The binder covers a largely hydrophobic face of a β-sheet, edged by loops, on a cupin domain-containing protein from Cohnella. It is a 67-residue minibinder, and its first two helices lie against that surface.

Target sequence: MKTVIPDLLAYETVFRFEGGVIDLVEIEPLARYKPVIHHKTDEVYVLIKGEISYYIDGVRHDFEKGDVFKVPRGVPHGFINFKKESAAILSILFPRYDPEDVVESDAEDVRFREDLEKLTNRS

Starting binder sequence: MSDMMKIVVIAVLFLVDGKAYPRKTIKDMIKKIIRILDPSMTDEEVEEEAEKILDYIEENYPEIIIN

Predicted starting complex, target first:
Amino acid sequence: MKTVIPDLLAYETVFRFEGGVIDLVEIEPLARYKPVIHHKTDEVYVLIKGEISYYIDGVRHDFEKGDVFKVPRGVPHGFINFKKESAAILSILFPRYDPEDVVESDAEDVRFREDLEKLTNRS
Amino acid sequence: MSDMMKIVVIAVLFLVDGKAYPRKTIKDMIKKIIRILDPSMTDEEVEEEAEKILDYIEENYPEIIIN
Repeated sequence: MKTVIPDLLAYETVFRFEGGVIDLVEIEPLARYKPVIHHKTDEVYVLIKGEISYYIDGVRHDFEKGDVFKVPRGVPHGFINFKKESAAILSILFPRYDPEDVVESDAEDVRFREDLEKLTNRS
Repeated sequence: MSDMMKIVVIAVLFLVDGKAYPRKTIKDMIKKIIRILDPSMTDEEVEEEAEKILDYIEENYPEIIIN
């Protein structure tokens, strides 16, 4: 079953294991996701299509197909797809997957804000 | 088959997207994923697990491996 969040992403759980899931996530062109925190769940991402910029603990990381990276629980993370093409990732969530374990970060990600402002000014 | 093995196989199948790669390239994908999933594994443990996963892939998805 696919969940669609307009102008942002669609995701579908493709595998379930003890304490976790693998979601296939397709991220729309130019989508932006303000940093959030998971308190129970580590996330491992495998980039399978396109390019994506993640903001992890205030640091920007640019990823492309074949890249694998981890966001430990408690670490703020968000993303921007700067491309006019979709990106796709496998999101591996463990050891205590809880779809409601999403909290907006209290701390501002300055790099995310500045990059978002540049994107808005150029459009 | 362990959950680790299933997770890695799924990730590899999505990464290759129906294309074929040299055995070494598939093994490198597998090792990269294992190391991120479980950073406590030693190099020897990663090597052993990667070979098990490769054997499974060669048996069940031979079309993605160029010999």

All structures and effects described here are computed predictions, and none has been checked by experiment. Each mutant is made from, and compared with, the best design so far, called the parent sequence. Substitutions are always in the binder.

## Mutant 1: K32I

In helix 2, K32 rests on target V68 and hydrogen-bonds to the backbone of target G66. With K32I, is predicted binding tightened or loosened?

Result: Loosened greatly, by the look of it. The binder has no reliable placement on the target. Isoleucine's side chain cannot donate a hydrogen bond, which may be the cause.

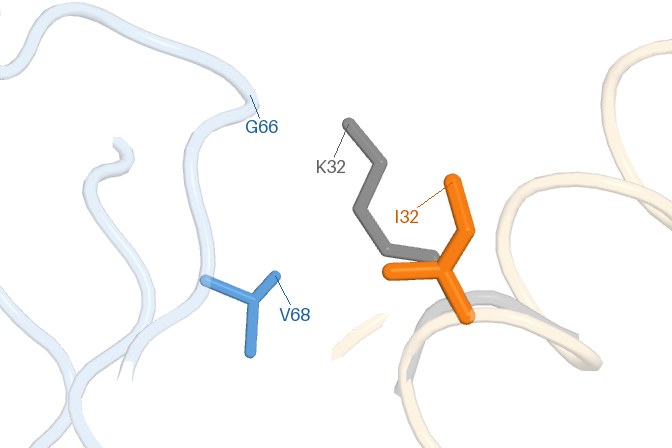
K32I near target G66 and V68, with the old side chain gray, the new one orange and target residues blue. Here and below, any dashes link polar atoms that lie close in one sampled model; only those that persist from model to model count as bonds in the text.

## Mutant 2: I7S

I7, in helix 1, nestles among target F15, F17, I22 and I92. Should you expect I7S to boost binding?

Result: No, expect a steep decline. No convincing complex emerges, probably because small, polar serine leaves this hydrophobic cluster unfilled.

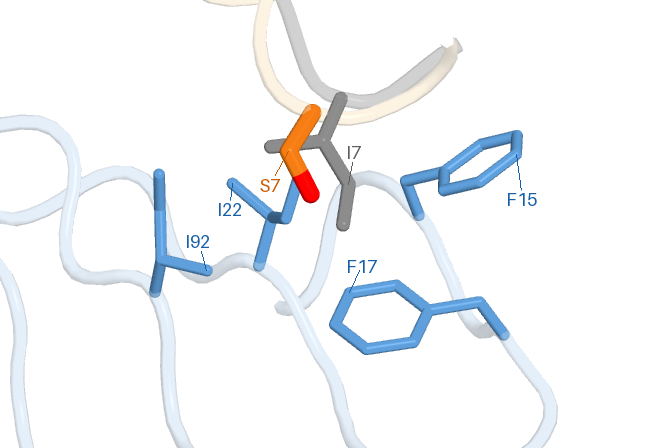
I7S among target F15, F17, I22 and I92.

## Mutant 3: I33Q/L37R

In helix 2, I33 grazes target V68, while L37 lies against target V44, I92 and F94. Assume I33Q/L37R is introduced. Is binding predicted to drop?

Result: Yes, it is predicted to drop sharply, and the binder's position becomes uncertain. Burying arginine's charge is plausibly costly, but glutamine may share the blame.

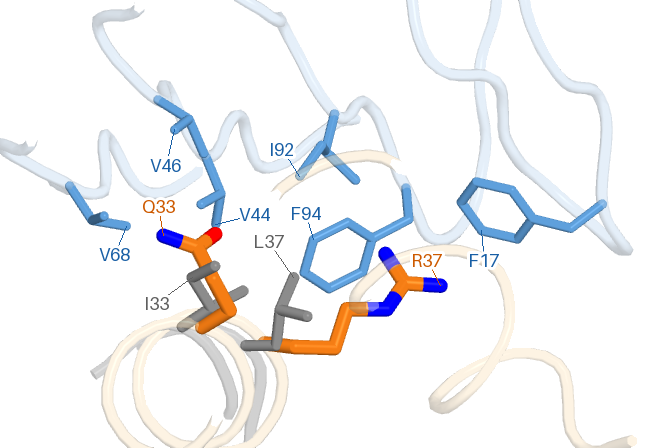
I33Q/L37R laid onto the parent's pose, with target F17, V44, V46, V68, I92 and F94.

## Mutant 4: E47D

E47 sits in helix 3 and makes no lasting contact with the target. Does E47D make the modelled binder stickier?

Result: Yes, it is predicted to be stickier. The shorter aspartate keeps the charge and also lacks a steady target partner, so contacts do not explain the gain. E47D joins the parent sequence.

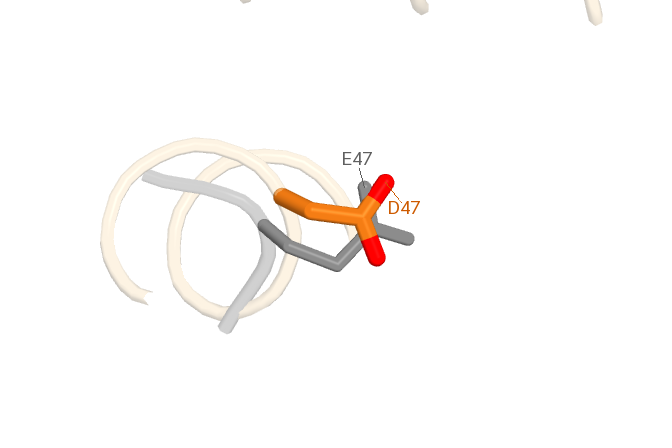
E47D, with no target residue close enough to draw.

## Mutant 5: I7W/A11L

Binder I7 now meets target F17, I22 and I92, and A11, one turn along, brushes target V46 and L90. Suppose your budget covers only mutants predicted to improve binding. Does I7W/A11L qualify?

Result: It doesn't; predicted binding goes far down, with no dependable bound arrangement. Two larger side chains may overcrowd this helix face, though their effects cannot be separated here.

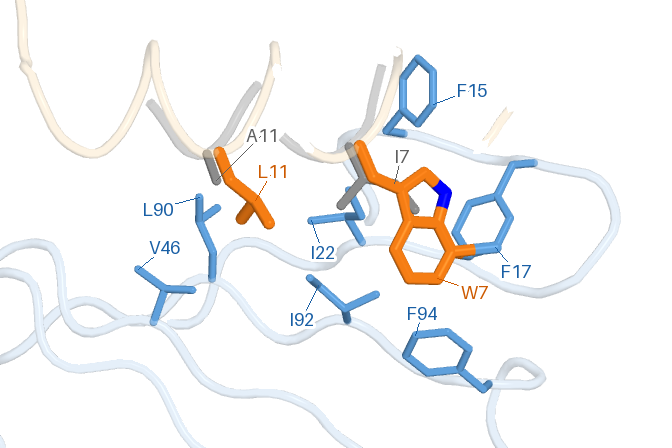
I7W/A11L with target F15, F17, I22, V46, L90, I92 and F94.

## Mutant 6: D17E

D17, in a binder loop, only just reaches target K65. Is binding expected to get worse or better with D17E?

Result: Much worse, most likely. Glutamate forms a salt bridge with target K65, and binder I36 gains target F69. However, binder D3 loses its hydrogen bond to the backbone of target E18, along with their close pairing of like charges. That bond may outweigh the gains, though the contacts leave this unclear.

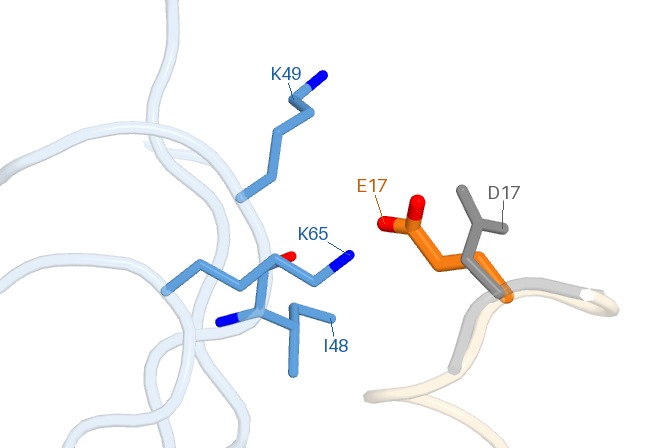
D17E beside target I48, K49 and K65.

## Mutant 7: K32Q

Binder K32 still bonds to the backbone of target G66 and leans on target V68. With K32Q, does the modelled grip tighten or loosen?

Result: It appears to loosen greatly. Glutamine keeps the V68 contact but loses the hydrogen bond. Shorter and uncharged, it probably cannot engage the backbone carbonyl as lysine does.

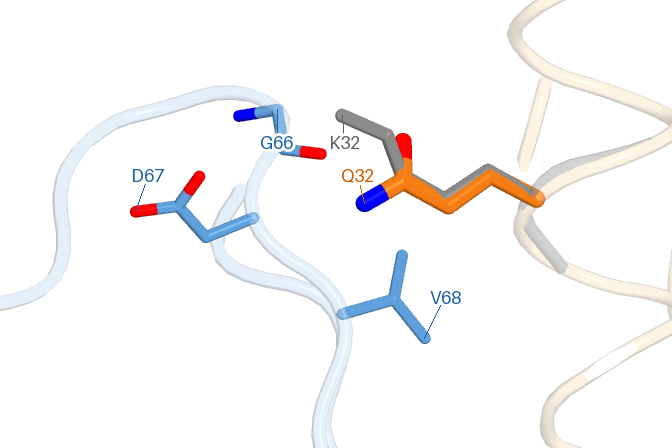
K32Q near target G66, D67 and V68.

## Mutant 8: K32L

K32L puts a hydrophobic side chain where lysine meets target G66 and V68. Should you expect a boost in binding?

Result: No, expect a large decline. Leucine touches V68, and binder I7 and I36 gain target F94 and F69, respectively. The G66 hydrogen bond disappears, as does the one from binder D3 to target E18. Extra packing apparently cannot replace these bonds.

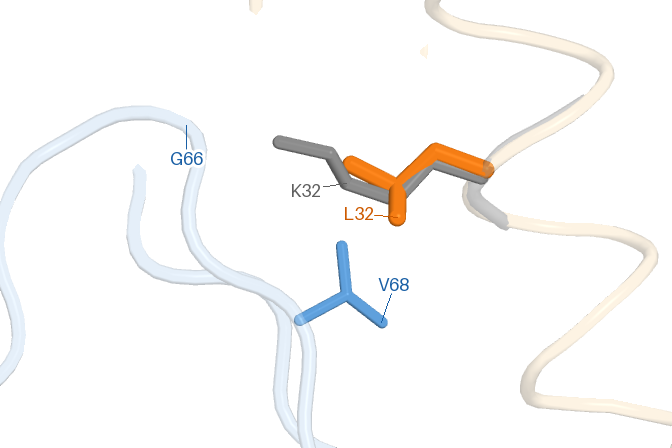
K32L beside target G66 and V68.

## Mutant 9: D3W

D3, early in helix 1, touches target F17 and bonds to the backbone of target E18, close to that residue's negative charge. Assume D3W is introduced. Is binding predicted to drop?

Result: Yes, a large drop is predicted. Tryptophan contacts target F17 and F94 and removes the like-charge pairing, but it gives up the hydrogen bond, which seems to matter more.

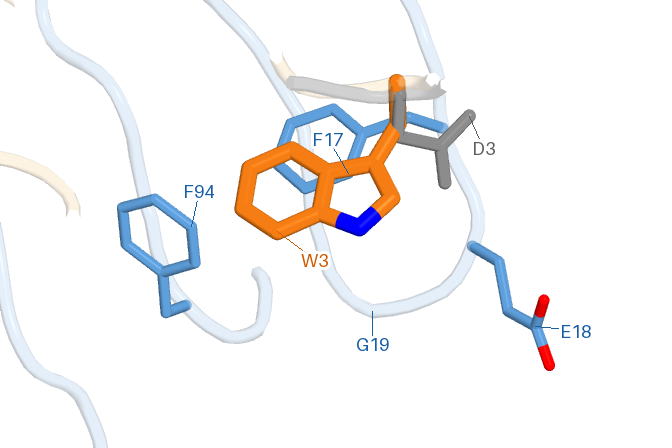
D3W with target F17, E18, G19 and F94.

## Mutant 10: F14Y

F14, in helix 1, sets its ring against target L24, I48 and L90. Does F14Y make the binder stickier in the prediction?

Result: Yes, it is computed to be stickier. Tyrosine keeps the same partners, and binder I36 gains target F69. The hydroxyl may suit a partly exposed site, although it shows no new hydrogen bond to the target. The parent sequence now carries F14Y/E47D.

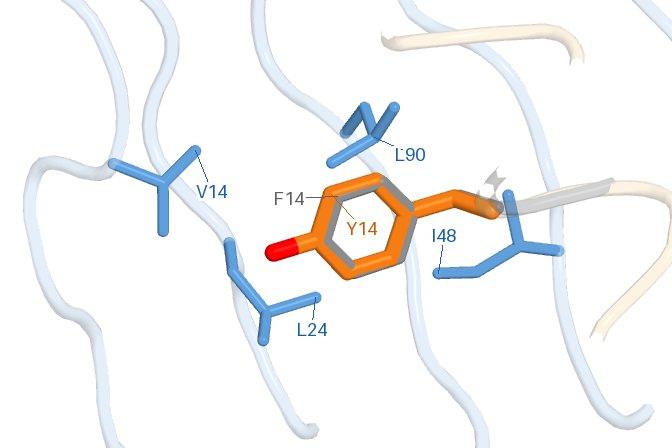
F14Y with target V14, L24, I48 and L90.

## Mutant 11: D3L

Binder D3 retains its contact with target F17 and its bond to the target E18 backbone. If you can afford only predicted improvements, does D3L qualify?

Result: It doesn't; modelled binding falls steeply. Leucine keeps only F17, and binder I7 loses target I92. Again, a hydrophobic side chain seems a poor exchange for a hydrogen bond acceptor.

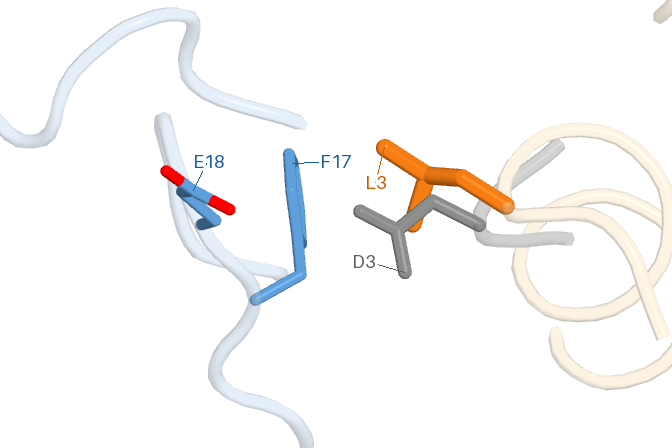
D3L near target F17 and E18.

## Mutant 12: L37V

Binder L37 currently rests on target V44 and F94. Does predicted binding get worse or better with L37V?

Result: Far worse, most likely. Valine keeps both partners. Binder D3 gains contact with target E18 and a bond to the target G19 backbone, while binder I7 loses target I22. These changes give no clear explanation, but shorter, β-branched valine may fill the site less well and favor the helix less.

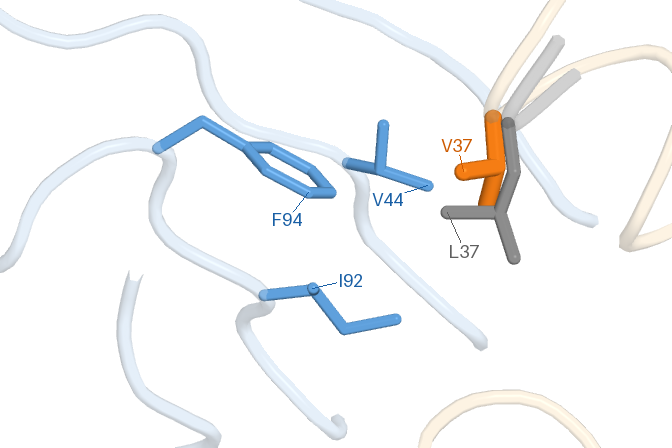
L37V against target V44, I92 and F94.

## Mutant 13: K6S/A11S

In helix 1, K6 lies on target F15, and A11 skims target V46 and L90. With K6S/A11S, is computed binding tightened or loosened?

Result: Tightened, by the look of it. S6 keeps F15, S11 lightly touches target V46, L90 and I92, and binder I7 loses target I22. The contacts do not account for the gain, and neither serine can be credited alone. Both enter the parent sequence.

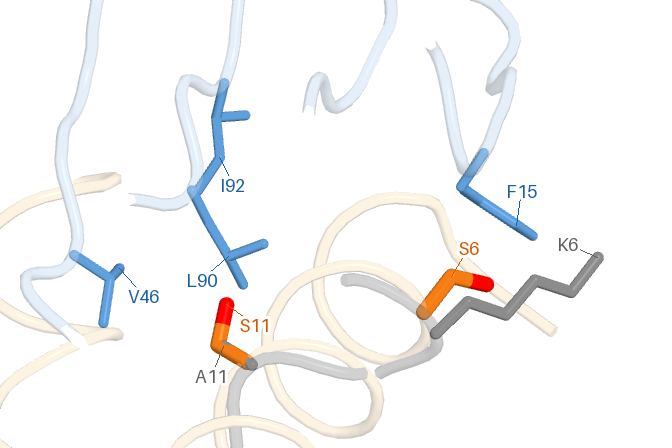
K6S/A11S with target F15, V46, L90 and I92.

## Mutant 14: D3A/L15Y

Binder D3 touches target F17 and now bonds to the target G19 backbone. L15, in helix 1, contacts target V46 and I48 and makes a backbone hydrogen bond to target K65. Should you expect D3A/L15Y to boost binding?

Result: No, expect a sharp decline. The binder shifts, and alanine loses the G19 bond and scarcely reaches F17. Tyrosine keeps the backbone bond but lies on target K65 and G66, perhaps too bulky for leucine's niche. Either substitution could be responsible.

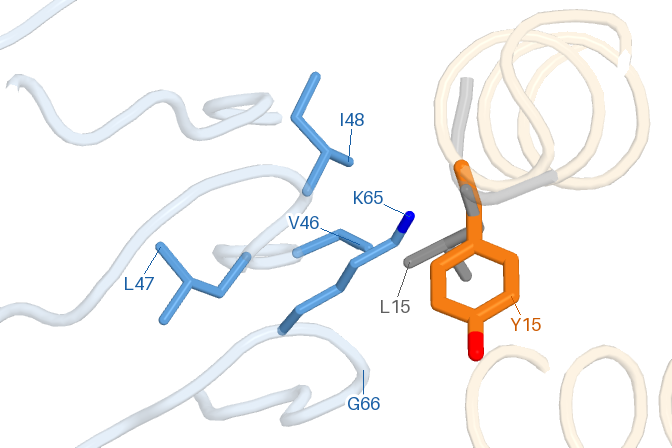
L15Y with target V46, L47, I48, K65 and G66.

## Mutant 15: D3E

Assume D3E is introduced, lengthening the acidic side chain that meets target F17 and the G19 backbone. Is binding predicted to drop?

Result: No, it is predicted to stay about level. Glutamate keeps F17 and bonds to the backbones of target E18 and G19, suggesting that either acid can serve this loop. The parent sequence keeps D3.

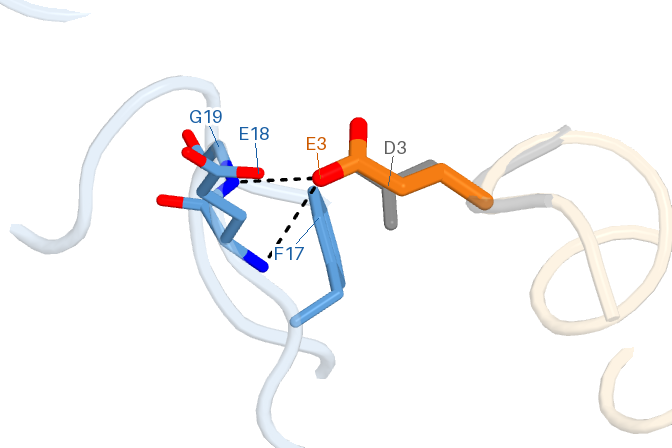
D3E beside target F17, E18 and G19.

## Mutant 16: S6Q

Binder S6 sits against target F15. Does S6Q make the modelled binder stickier?

Result: No, it is predicted to be about equally sticky. Glutamine touches F15 as serine and lysine do, so this position seems to accept polar side chains of different lengths. S6 stays.

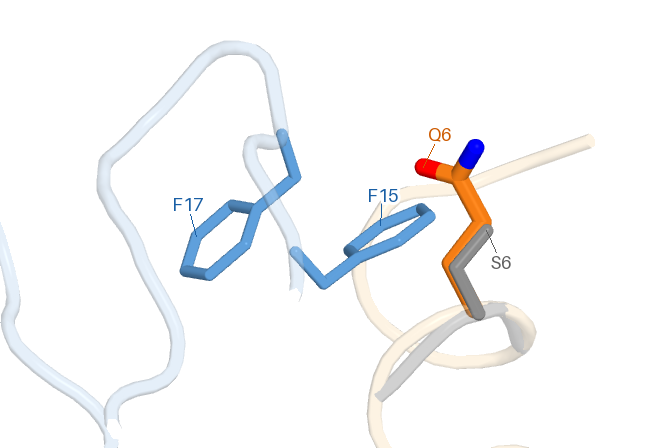
S6Q near target F15 and F17.

## Mutant 17: S11L

Binder S11 makes only glancing contact with target V46, L90 and I92. Does S11L earn a place in a budget reserved for predicted gains?

Result: It doesn't; expected binding goes far down. Leucine settles against those residues, but binder I7 trades target I92 and F94 for I22, and binder I10 loses target I22. The added bulk probably disturbs how helix 1 sits on the sheet.

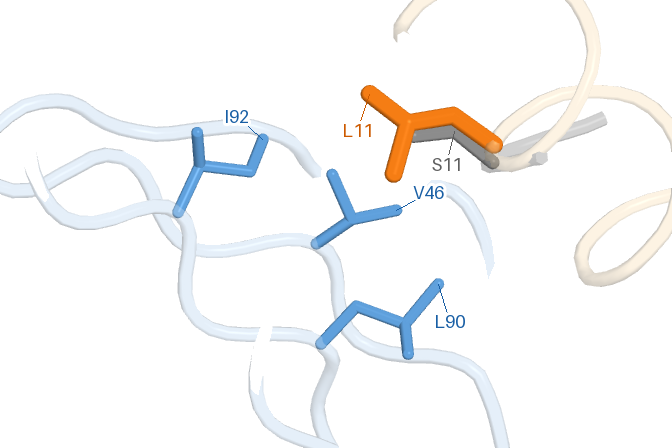
S11L among target V46, L90 and I92.

## Mutant 18: L15V/K32D

Binder L15 engages target V46, I48 and K65, while binder K32 engages target G66 and V68. Would you predict worse or better binding with L15V/K32D?

Result: Much worse, most likely. The binder moves, valine retains only the backbone bond to K65, and aspartate has no stable target contact. Lost packing and the missing G66 bond may both contribute.

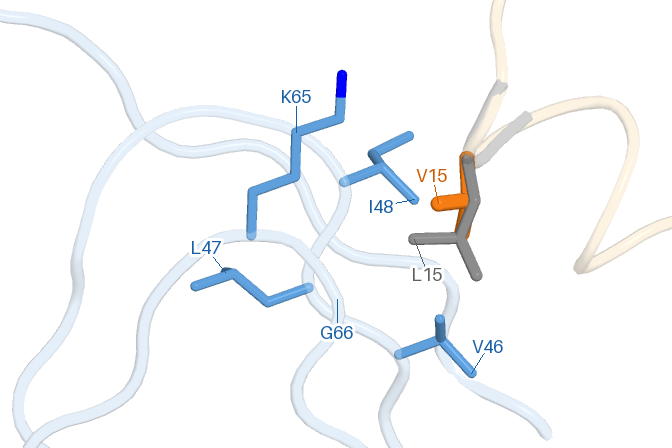
L15V with target V46, L47, I48, K65 and G66.

## Mutant 19: D3K/I36D

Binder D3 meets target F17 and G19, and I36, in helix 2, covers target V44, V68 and F69. With D3K/I36D, is predicted binding tightened or loosened?

Result: Greatly loosened, it seems, and the binder cannot be placed with confidence. Lysine removes a hydrogen bond acceptor and aspartate brings charge to a hydrophobic patch, so either could do the damage.

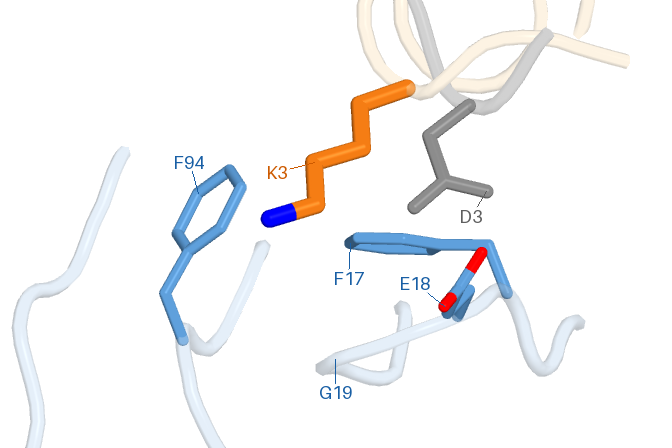
D3K near target F17, E18, G19 and F94.

## What the target asks of a binder

The best design carries K6S/A11S/F14Y/E47D. It is predicted to bind far better than the starting sequence, with a confidently modelled interface.

Final binder sequence: MSDMMSIVVISVLYLVDGKAYPRKTIKDMIKKIIRILDPSMTDEEVDEEAEKILDYIEENYPEIIIN

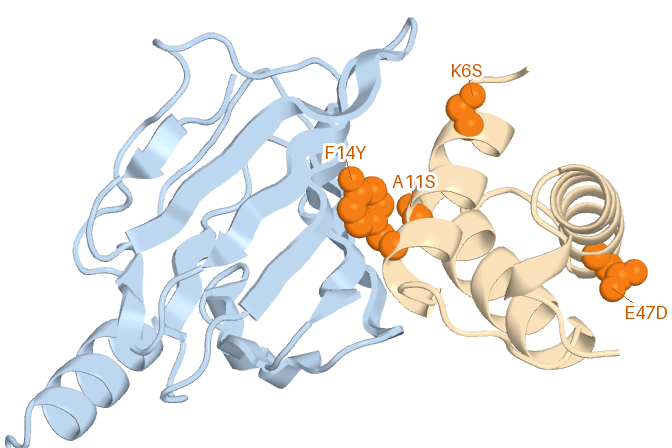
The final complex, with the target pale blue, the binder pale orange and side chains that differ from the start as orange spheres.

The predictions favor closely fitted hydrophobic side chains across the sheet. In helix 1, I7 covers target F17, I92 and F94, I10 covers target F15 and I22, and L15 covers target V46 and I48. Tyrosine is preferred to phenylalanine at binder position 14, against target L24, I48 and L90. In helix 2, I36 and L37 together cover target V44, V68, F69 and F94.

Around this core, the predictions favor hydrogen bonds to the target backbone, through an acid at binder position 3 for the E18–G19 loop and lysine at position 32 for G66. Binder position 11 does best small, position 6 accepts serine or glutamine, and aspartate is preferred at 47 for reasons the interface does not reveal. The predictions argue against trading those hydrogen bonds for extra packing, shrinking I7 or L37, or adding bulk at position 11. Less directly, the double mutants also warn against placing charge on the hydrophobic face or replacing L15.